# A minibinder against a bacterial nucleotidyltransferase

The target is a bacterial nucleotidyltransferase, possibly a single domain of it.

Target sequence: MIKYGKFRDLLKLVEEQHHRLQALAKQADTELWVLQAVKESAVQRFETCWDCLWKVLKRYLNEELNLPEVPNAPNPILRLAGGALILPSSVGQWLKYALTRIDTSHDYSGEKADIALAILDDFVKDAVALYEKMTQERWQSDL

The site is mostly helical, with nonpolar L95, L99, I102, I115 and I119 among charged R79, K96, E111 and K112. The binder, 92 residues long, meets it with helices 1 and 2.

Starting binder: SSSRRSRVLLLQPFKIIDIFEKMPQEPADILEDLLVEIIDRGATPESLDALLEAARKIVDDKELVEQLAEAIREFQRELAEADEEERRRRRQ

In silico complex, binder last:
């Protein structure tokens, strides 16, 4: 039986920080160091959630769909999942998340963090949809 | 402060992925894996040339190869501009 609790909890943390960042961006008097700290947290939560997500997806393809020889790397797993029609958006969109994860591991600047955060809204929507597909449960936001 | 090179390395591959989505699956898979390796190792004009040469060998659609060539030339230009900007900043 696949355990989804870690993935669910990590995704809630991403969703929360994405929501908080949107709220802070609307406030004209937010201190820059606070905004930067929340941005850095959101990126770290994305990284952790992504790393968990593709591994849970690997287990789902193997154990629930009984697919033989499931690869052990994100790109071929995403392609297999796309062919199995379980991804809520294009394989290309999911490859953009995978590349963003690689780029976050190399270095950080304010601009790179801002660009990574631009895909965060799409990522949260896609990850929630994938969670619901794999678990057959409705997403229950804590927001 | 933000790095122009980091922004180029994040955004320019997205344009290339969009072109790969227009291809048959087999050539797209090969080129996607090569692109990921190029980015992970640190993109250079030479590695981007190699990506284009691989595409010329395995992609039948000449229009898609030309779209890819244009995206790769833009990527190379943006890298060169980012590297020149960094050199100017270091001299100060």
């Amino acid at each position: 039986m696949i355990k989804y609790g870690k993935f669910r909890d990590l995704l809630k943390l991403v969703e929360e920080q994405h929501h908080r960042l949107q709220a802070l961006a609307k406030q004209a008097d937010t201190e820059l160091w606070v905004l930067q700290a929340v941005k850095e947290s959101a990126v770290q939560r994305f990284e952790t959630c992504w790393d968990c997500l593709w591994k849970v997806l690997k287990r789902y393809l193997n154990e629930e769909l009984n697919l033989p020889e499931v690869p052990n790397a994100p790109n071929p797993i995403l392609r297999l999942a796309g062919g199995a029609l379980i991804l809520p958006s294009s394989v290309g969109q999911w490859l953009k998340y995978a590349l963003t994860r690689i780029d976050t591991s190399h270095d950080y600047s304010g601009e790179k963090a801002d660009i990574a955060l631009a895909i965060l809204d799409d990522f949260v929507k896609d990850a929630v949809a994938l969670y619901e597909k794999m678990t057959q449960e409705r997403w229950q936001s804590d927001l | 402060s933000s790095s122009r090179r980091s922004r180029v390395l994040l955004l320019q591959p997205f344009k290339i992925i969009d072109i790969f989505e227009k291809m048959p699956q087999e050539p797209a898979d090969i080129l996607e894996d090569l692109l990921v390796e190029i980015i992970d190792r640190g993109a250079t004009p030479e590695s981007l040339d190699a990506l284009l040469e691989a595409a010329r060998k395995i992609v039948d659609d000449k229009e898609l190869v030309e779209q890819l060539a244009e995206a790769i030339r833009e990527f190379q230009r943006e890298l060169a501009e980012a590297d020149e900007e960094e050199r100017r900043r270091r001299r100060q």

All structures and binding outcomes here are predictions from modelled interfaces, not measurements. Each variant is built on the working design, the best so far, and compared with it.

## Helix 1 against the target helices

R7→H and I17→F alter two binder contacts: R7 rests on target I115, and I17 on target G92, L95, K96 and L99. Following these mutations, predicted binding is far weaker. No reliable pose emerges. A phenyl ring may crowd the surface near G92, but the two effects cannot be separated.

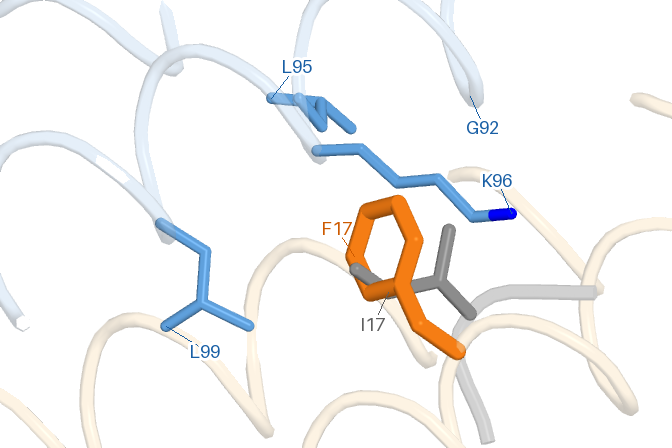
I17→F beside target G92, L95, K96 and L99, with the old side chain gray, the new one orange and target residues blue. These views use one predicted model apiece and draw its polar contacts as dashes; the discussion ignores those that don't recur across predictions.

R7→K alone changes the residue lying on target I115. The short version: likely no change in binding. Lysine keeps that contact, plausibly because it also has a long aliphatic stem, while binder S6 leaves target K112. R7 stays.

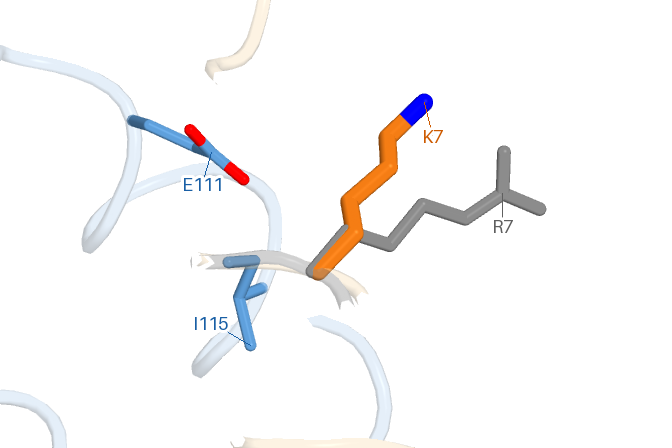
R7→K with target E111 and I115.

## Helix 2 near target L99

V36→F enlarges a side chain that touches only target L99. Under this mutation, the modelled interface becomes far stronger. The ring reaches target N75, L95, A98, L99 and I102, probably filling a largely nonpolar patch that valine leaves open. Target L99 also gains binder P13 and F14 as partners and loses I17. F36 enters the working design.

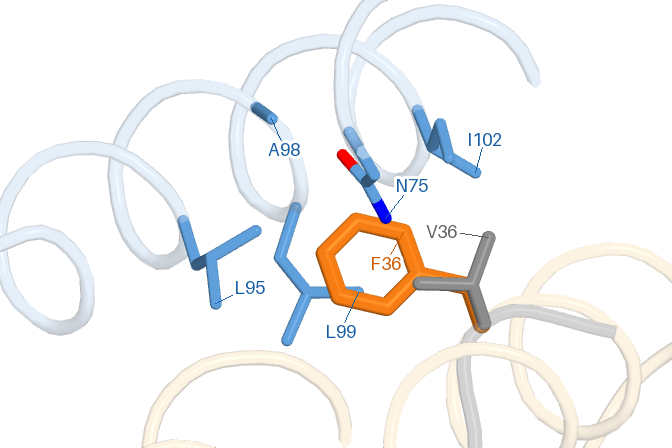
V36→F among target N75, L95, A98, L99 and I102.

## Around target I115 and L99

R7→K, now alongside F36, again replaces the arginine on target I115. In the model, it seems to do nothing appreciable. Lysine holds no lasting contact this time, suggesting that this position contributes little. R7 stays.

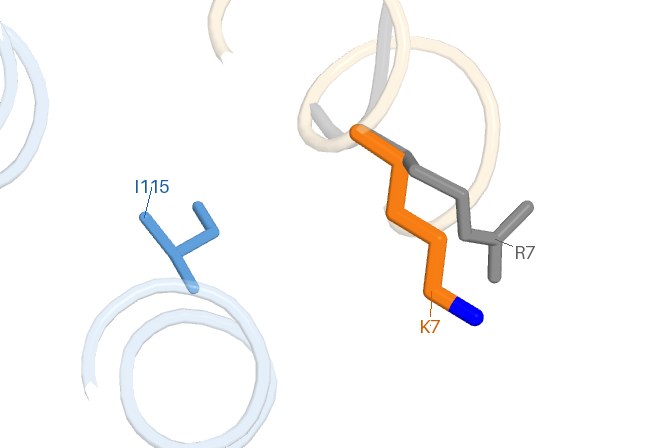
R7→K near target I115.

S6→E, R7→K and L11→E come together; S6 touches target K112, and the other two touch I115. They render the binder far less sticky in the prediction. E6 hydrogen-bonds to target S109 but sits near the like-charged D107, while K7 and E11 make no stable contact. Since R7→K alone is neutral, suspicion falls on the glutamates, and the variant is dropped.

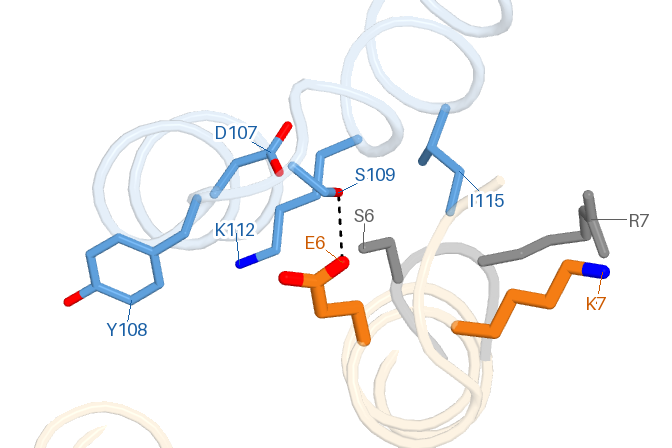
S6→E and R7→K with target D107, S109, K112 and I115.

L11→A shrinks the leucine on target I115, while F36→W enlarges the ring on the patch around target L95 and L99. Following this pair, the binder is expected to bind far less tightly. The model finds no trustworthy pose. Alanine may be too short, tryptophan too bulky, or both.

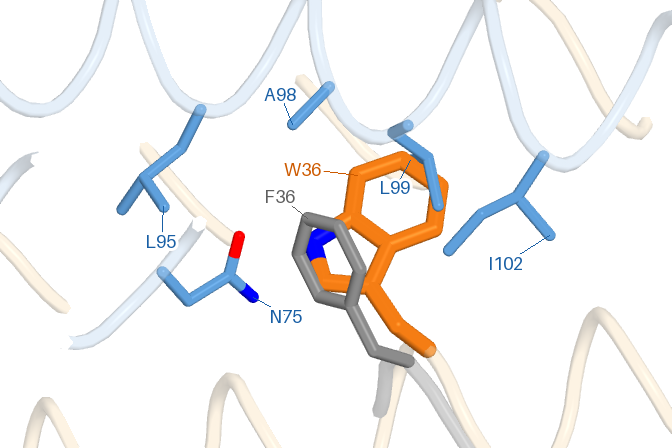
F36→W laid onto the earlier design's pose, with target N75, L95, A98, L99 and I102.

L9→N replaces a residue that grazes target D103, and F14→L a ring lying across target K96, L99 and I119. The short version: likely much worse binding. N9 only brushes target K112, and L14 retains just K96. Among other shifts, binder P13 leaves target L99. The ring's lost nonpolar reach is a plausible cause, though not an isolated one.

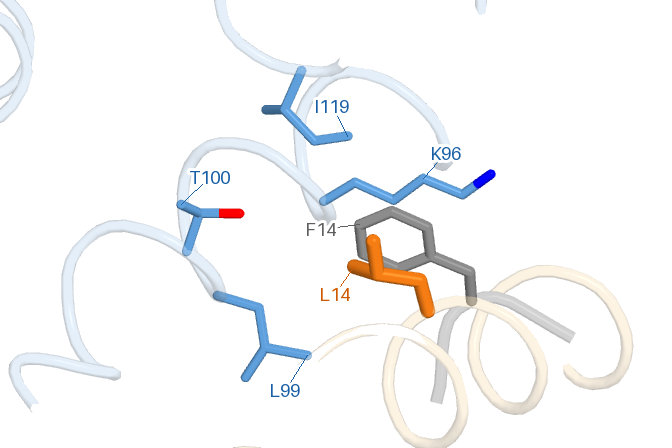
F14→L with target K96, L99, T100 and I119.

L11→E alone puts a charge where leucine meets target I115. Under this mutation, the computed interface becomes weaker. Glutamate forms no persistent contact, probably because a carboxylate prefers water to an isoleucine surface. This could explain part of the earlier triple mutant's loss. L11 stays.

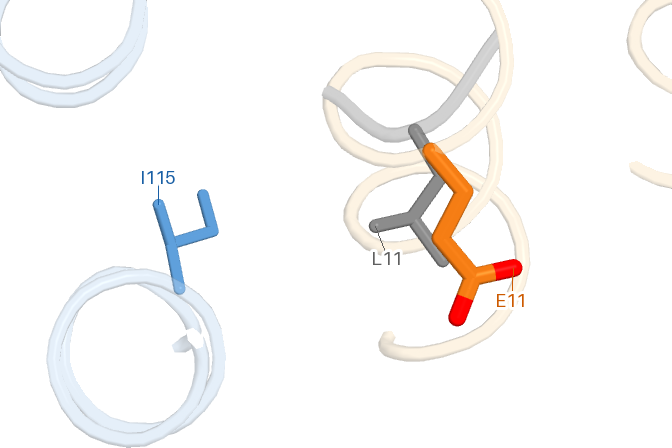
L11→E near target I115.

## Helices 2 and 3

P45→A changes a helix 3 residue with no regular target contact. The change seems to leave predicted binding about where it is. Alanine also stays clear of the target. Binder D40 loses its hydrogen bond to target H106, which therefore looks dispensable. P45 stays.

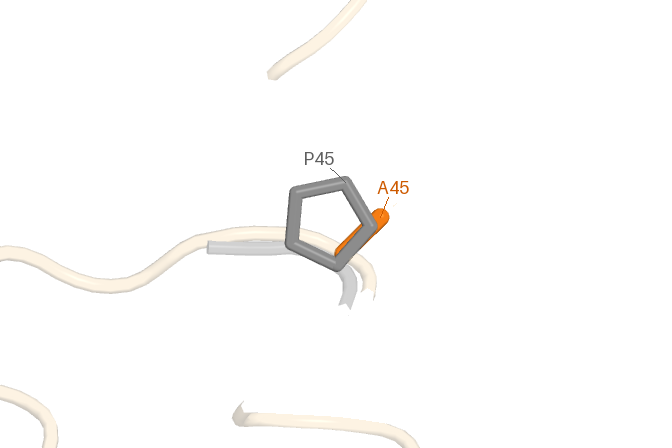
P45→A, with no target residue close enough to be drawn.

R7→T shortens the residue on target I115, and F36→L replaces the ring spanning target N75, L95, A98, L99 and I102. Together they make the modelled binder far less sticky. T7 hardly reaches I115, and L36 keeps only L99, as valine did. Binder E21 also loses its hydrogen bond to target S90. The uncovered patch is the likelier cause, given the gain from V36→F, although threonine may contribute.

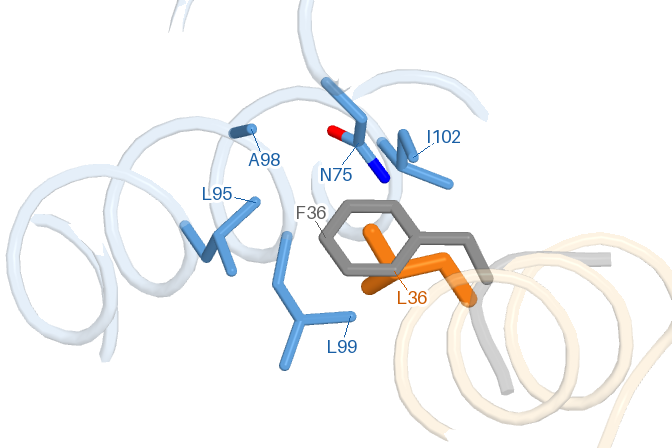
F36→L among target N75, L95, A98, L99 and I102.

## Along helix 1

S6→E and P13→G alter residues that touch target K112 and L99, respectively. Following these mutations, the binder is predicted to bind more tightly. E6 lies against K112, despite the nearby negative charge of target D103, and G13 only skims L99. Binder R7 gains a salt bridge to target E111, and L10 reaches L99. Removing a mid-helix proline may let the helix settle, or E6 may benefit from the lysine; neither mutation is tested alone. Both are carried forward.

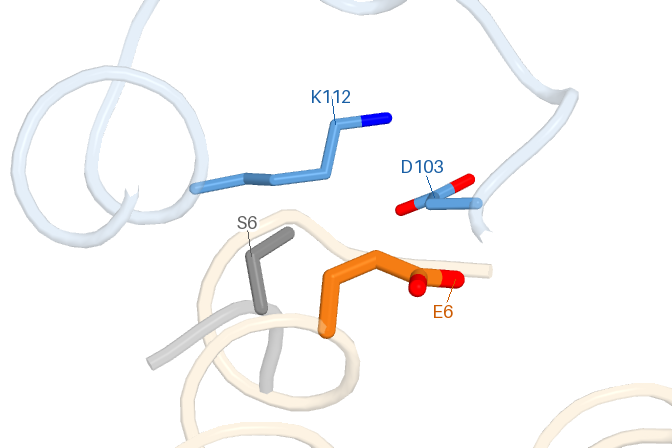
S6→E with target D103 and K112.

F14→E and I17→F change the middle of the helix, where F14 covers target K96, L99, I115 and I119, and I17 meets G92, L95 and K96. The short version: likely much worse binding. No dependable pose is found. A charge on that mostly nonpolar surface is probably costly, but I17→F appears in both this and an earlier variant without a pose, so either could be responsible.

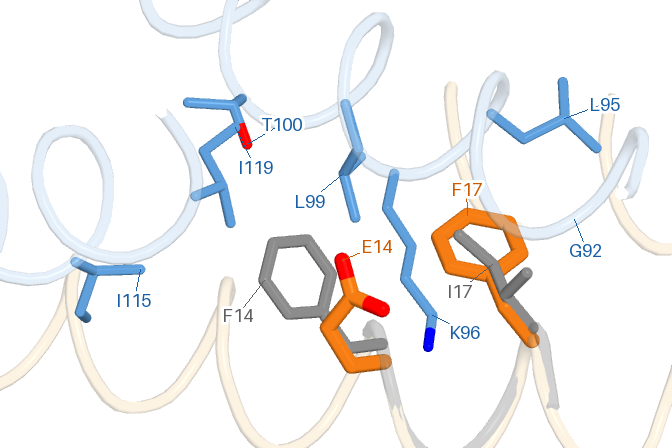
F14→E and I17→F laid onto the earlier design's pose, with target G92, L95, K96, L99, I115 and I119.

R7→K now replaces an arginine that touches target I115 and forms a salt bridge with E111. Under this mutation, the predicted interface is about as strong as before. Lysine keeps I115 but loses E111, so the bridge appears to add little. R7 stays.

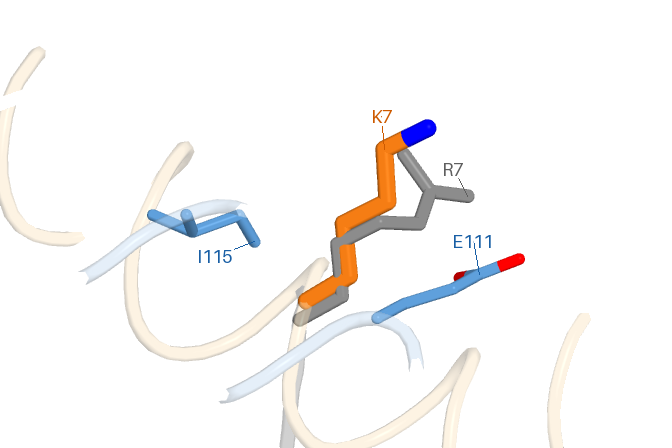
R7→K with target E111 and I115.

## Binder contacts with target K96 and I115

L11→F enlarges the residue on target I115, and D18→N neutralizes the salt-bridge partner of target K96. The pair seems to hurt predicted binding. F11 makes only glancing contact with I115, and N18 holds K96 through a hydrogen bond. Poorer fit and lost charge pairing are both plausible reasons, and neither mutation is kept.

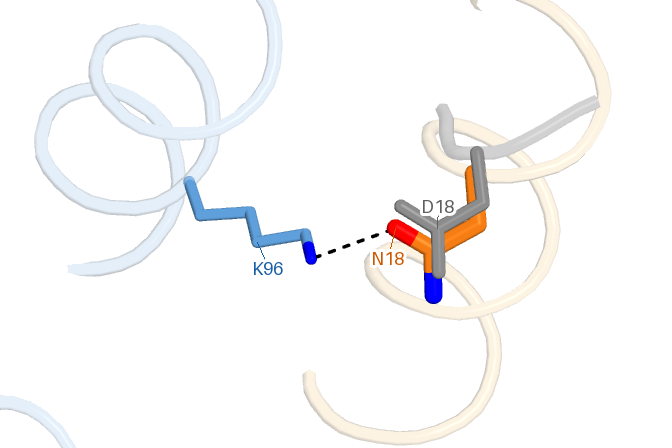
D18→N with target K96.

L11→V and D18→E make conservative changes at the same contacts, target I115 and K96. They leave the binder less sticky in the model. V11 still touches I115, and E18 keeps the salt bridge while also lying against K96. The contacts do not explain the loss. L11 and D18 stay.

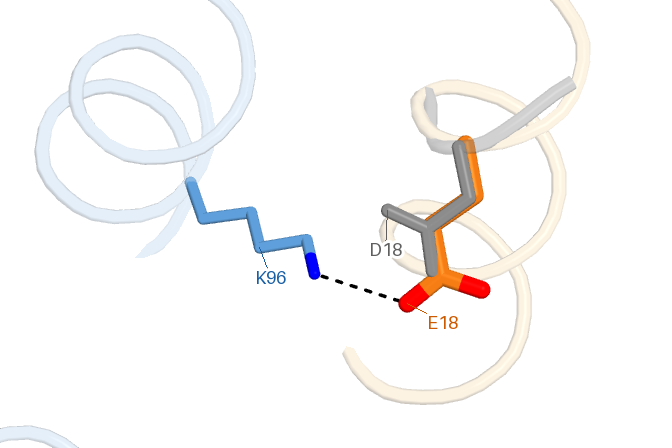
D18→E with target K96.

## Polar residues on helices 1 and 2

R7→K, E32→N and D40→G come together. R7 touches target E111 and I115, with a salt bridge to the former; E32 pairs with target R79 and rests on L95; D40 touches target I102. Following these mutations, tighter binding is predicted. K7 and N32 keep their packing but lose their salt bridges, G40 scarcely meets I102, and binder E6 leaves target K112. These contacts offer no clear explanation. With R7→K neutral alone, the gain may come from removing acidic side chains on helix 2, where D29 and D33 already serve R79. All three are carried forward.

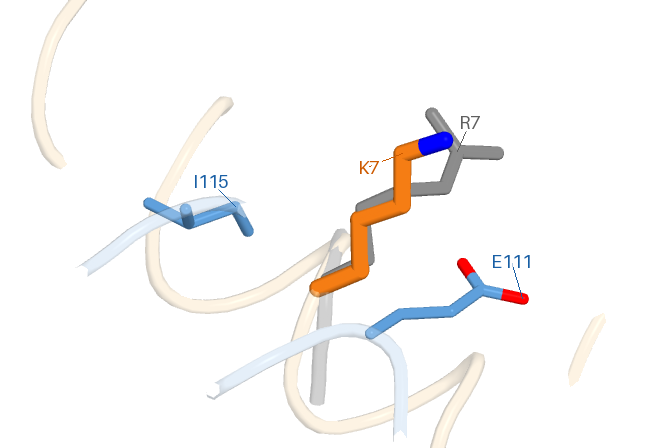
R7→K with target E111 and I115.

## What this target wants

The best design carries S6→E, R7→K, P13→G, E32→N, V36→F and D40→G. Its modelled interface is confident, and its predicted binding is far better than the starting binder's.

Final binder: SSSRREKVLLLQGFKIIDIFEKMPQEPADILNDLLFEIIGRGATPESLDALLEAARKIVDDKELVEQLAEAIREFQRELAEADEEERRRRRQ

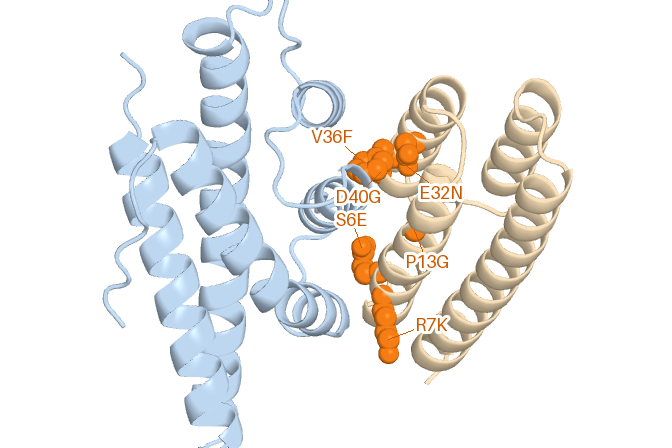
The final complex, with the target pale blue, the binder pale orange and side chains that differ from the start as orange spheres.

The predictions favor a nonpolar core around target L95, L99 and I115. Phenylalanine at binder position 36 is the best-supported choice, covering a patch that valine and leucine largely miss. On helix 1, they favor keeping L11 on target I115, F14 across L99 and I119, and I17 near G92, with L10 alongside.

Around that core, the best model pairs binder D18 with target K96, D29 and D33 with target R79, and E21 with target S90 and the G92 backbone, though none is tested alone. Position 7 accepts arginine or lysine, and positions 32 and 40 need no acid.

The predictions argue most directly against glutamate at position 11. With less certainty, because the mutations come in combinations, they also disfavor other replacements of L11 or D18, leucine or glutamate at 14, phenylalanine at 17, and leucine or tryptophan at 36.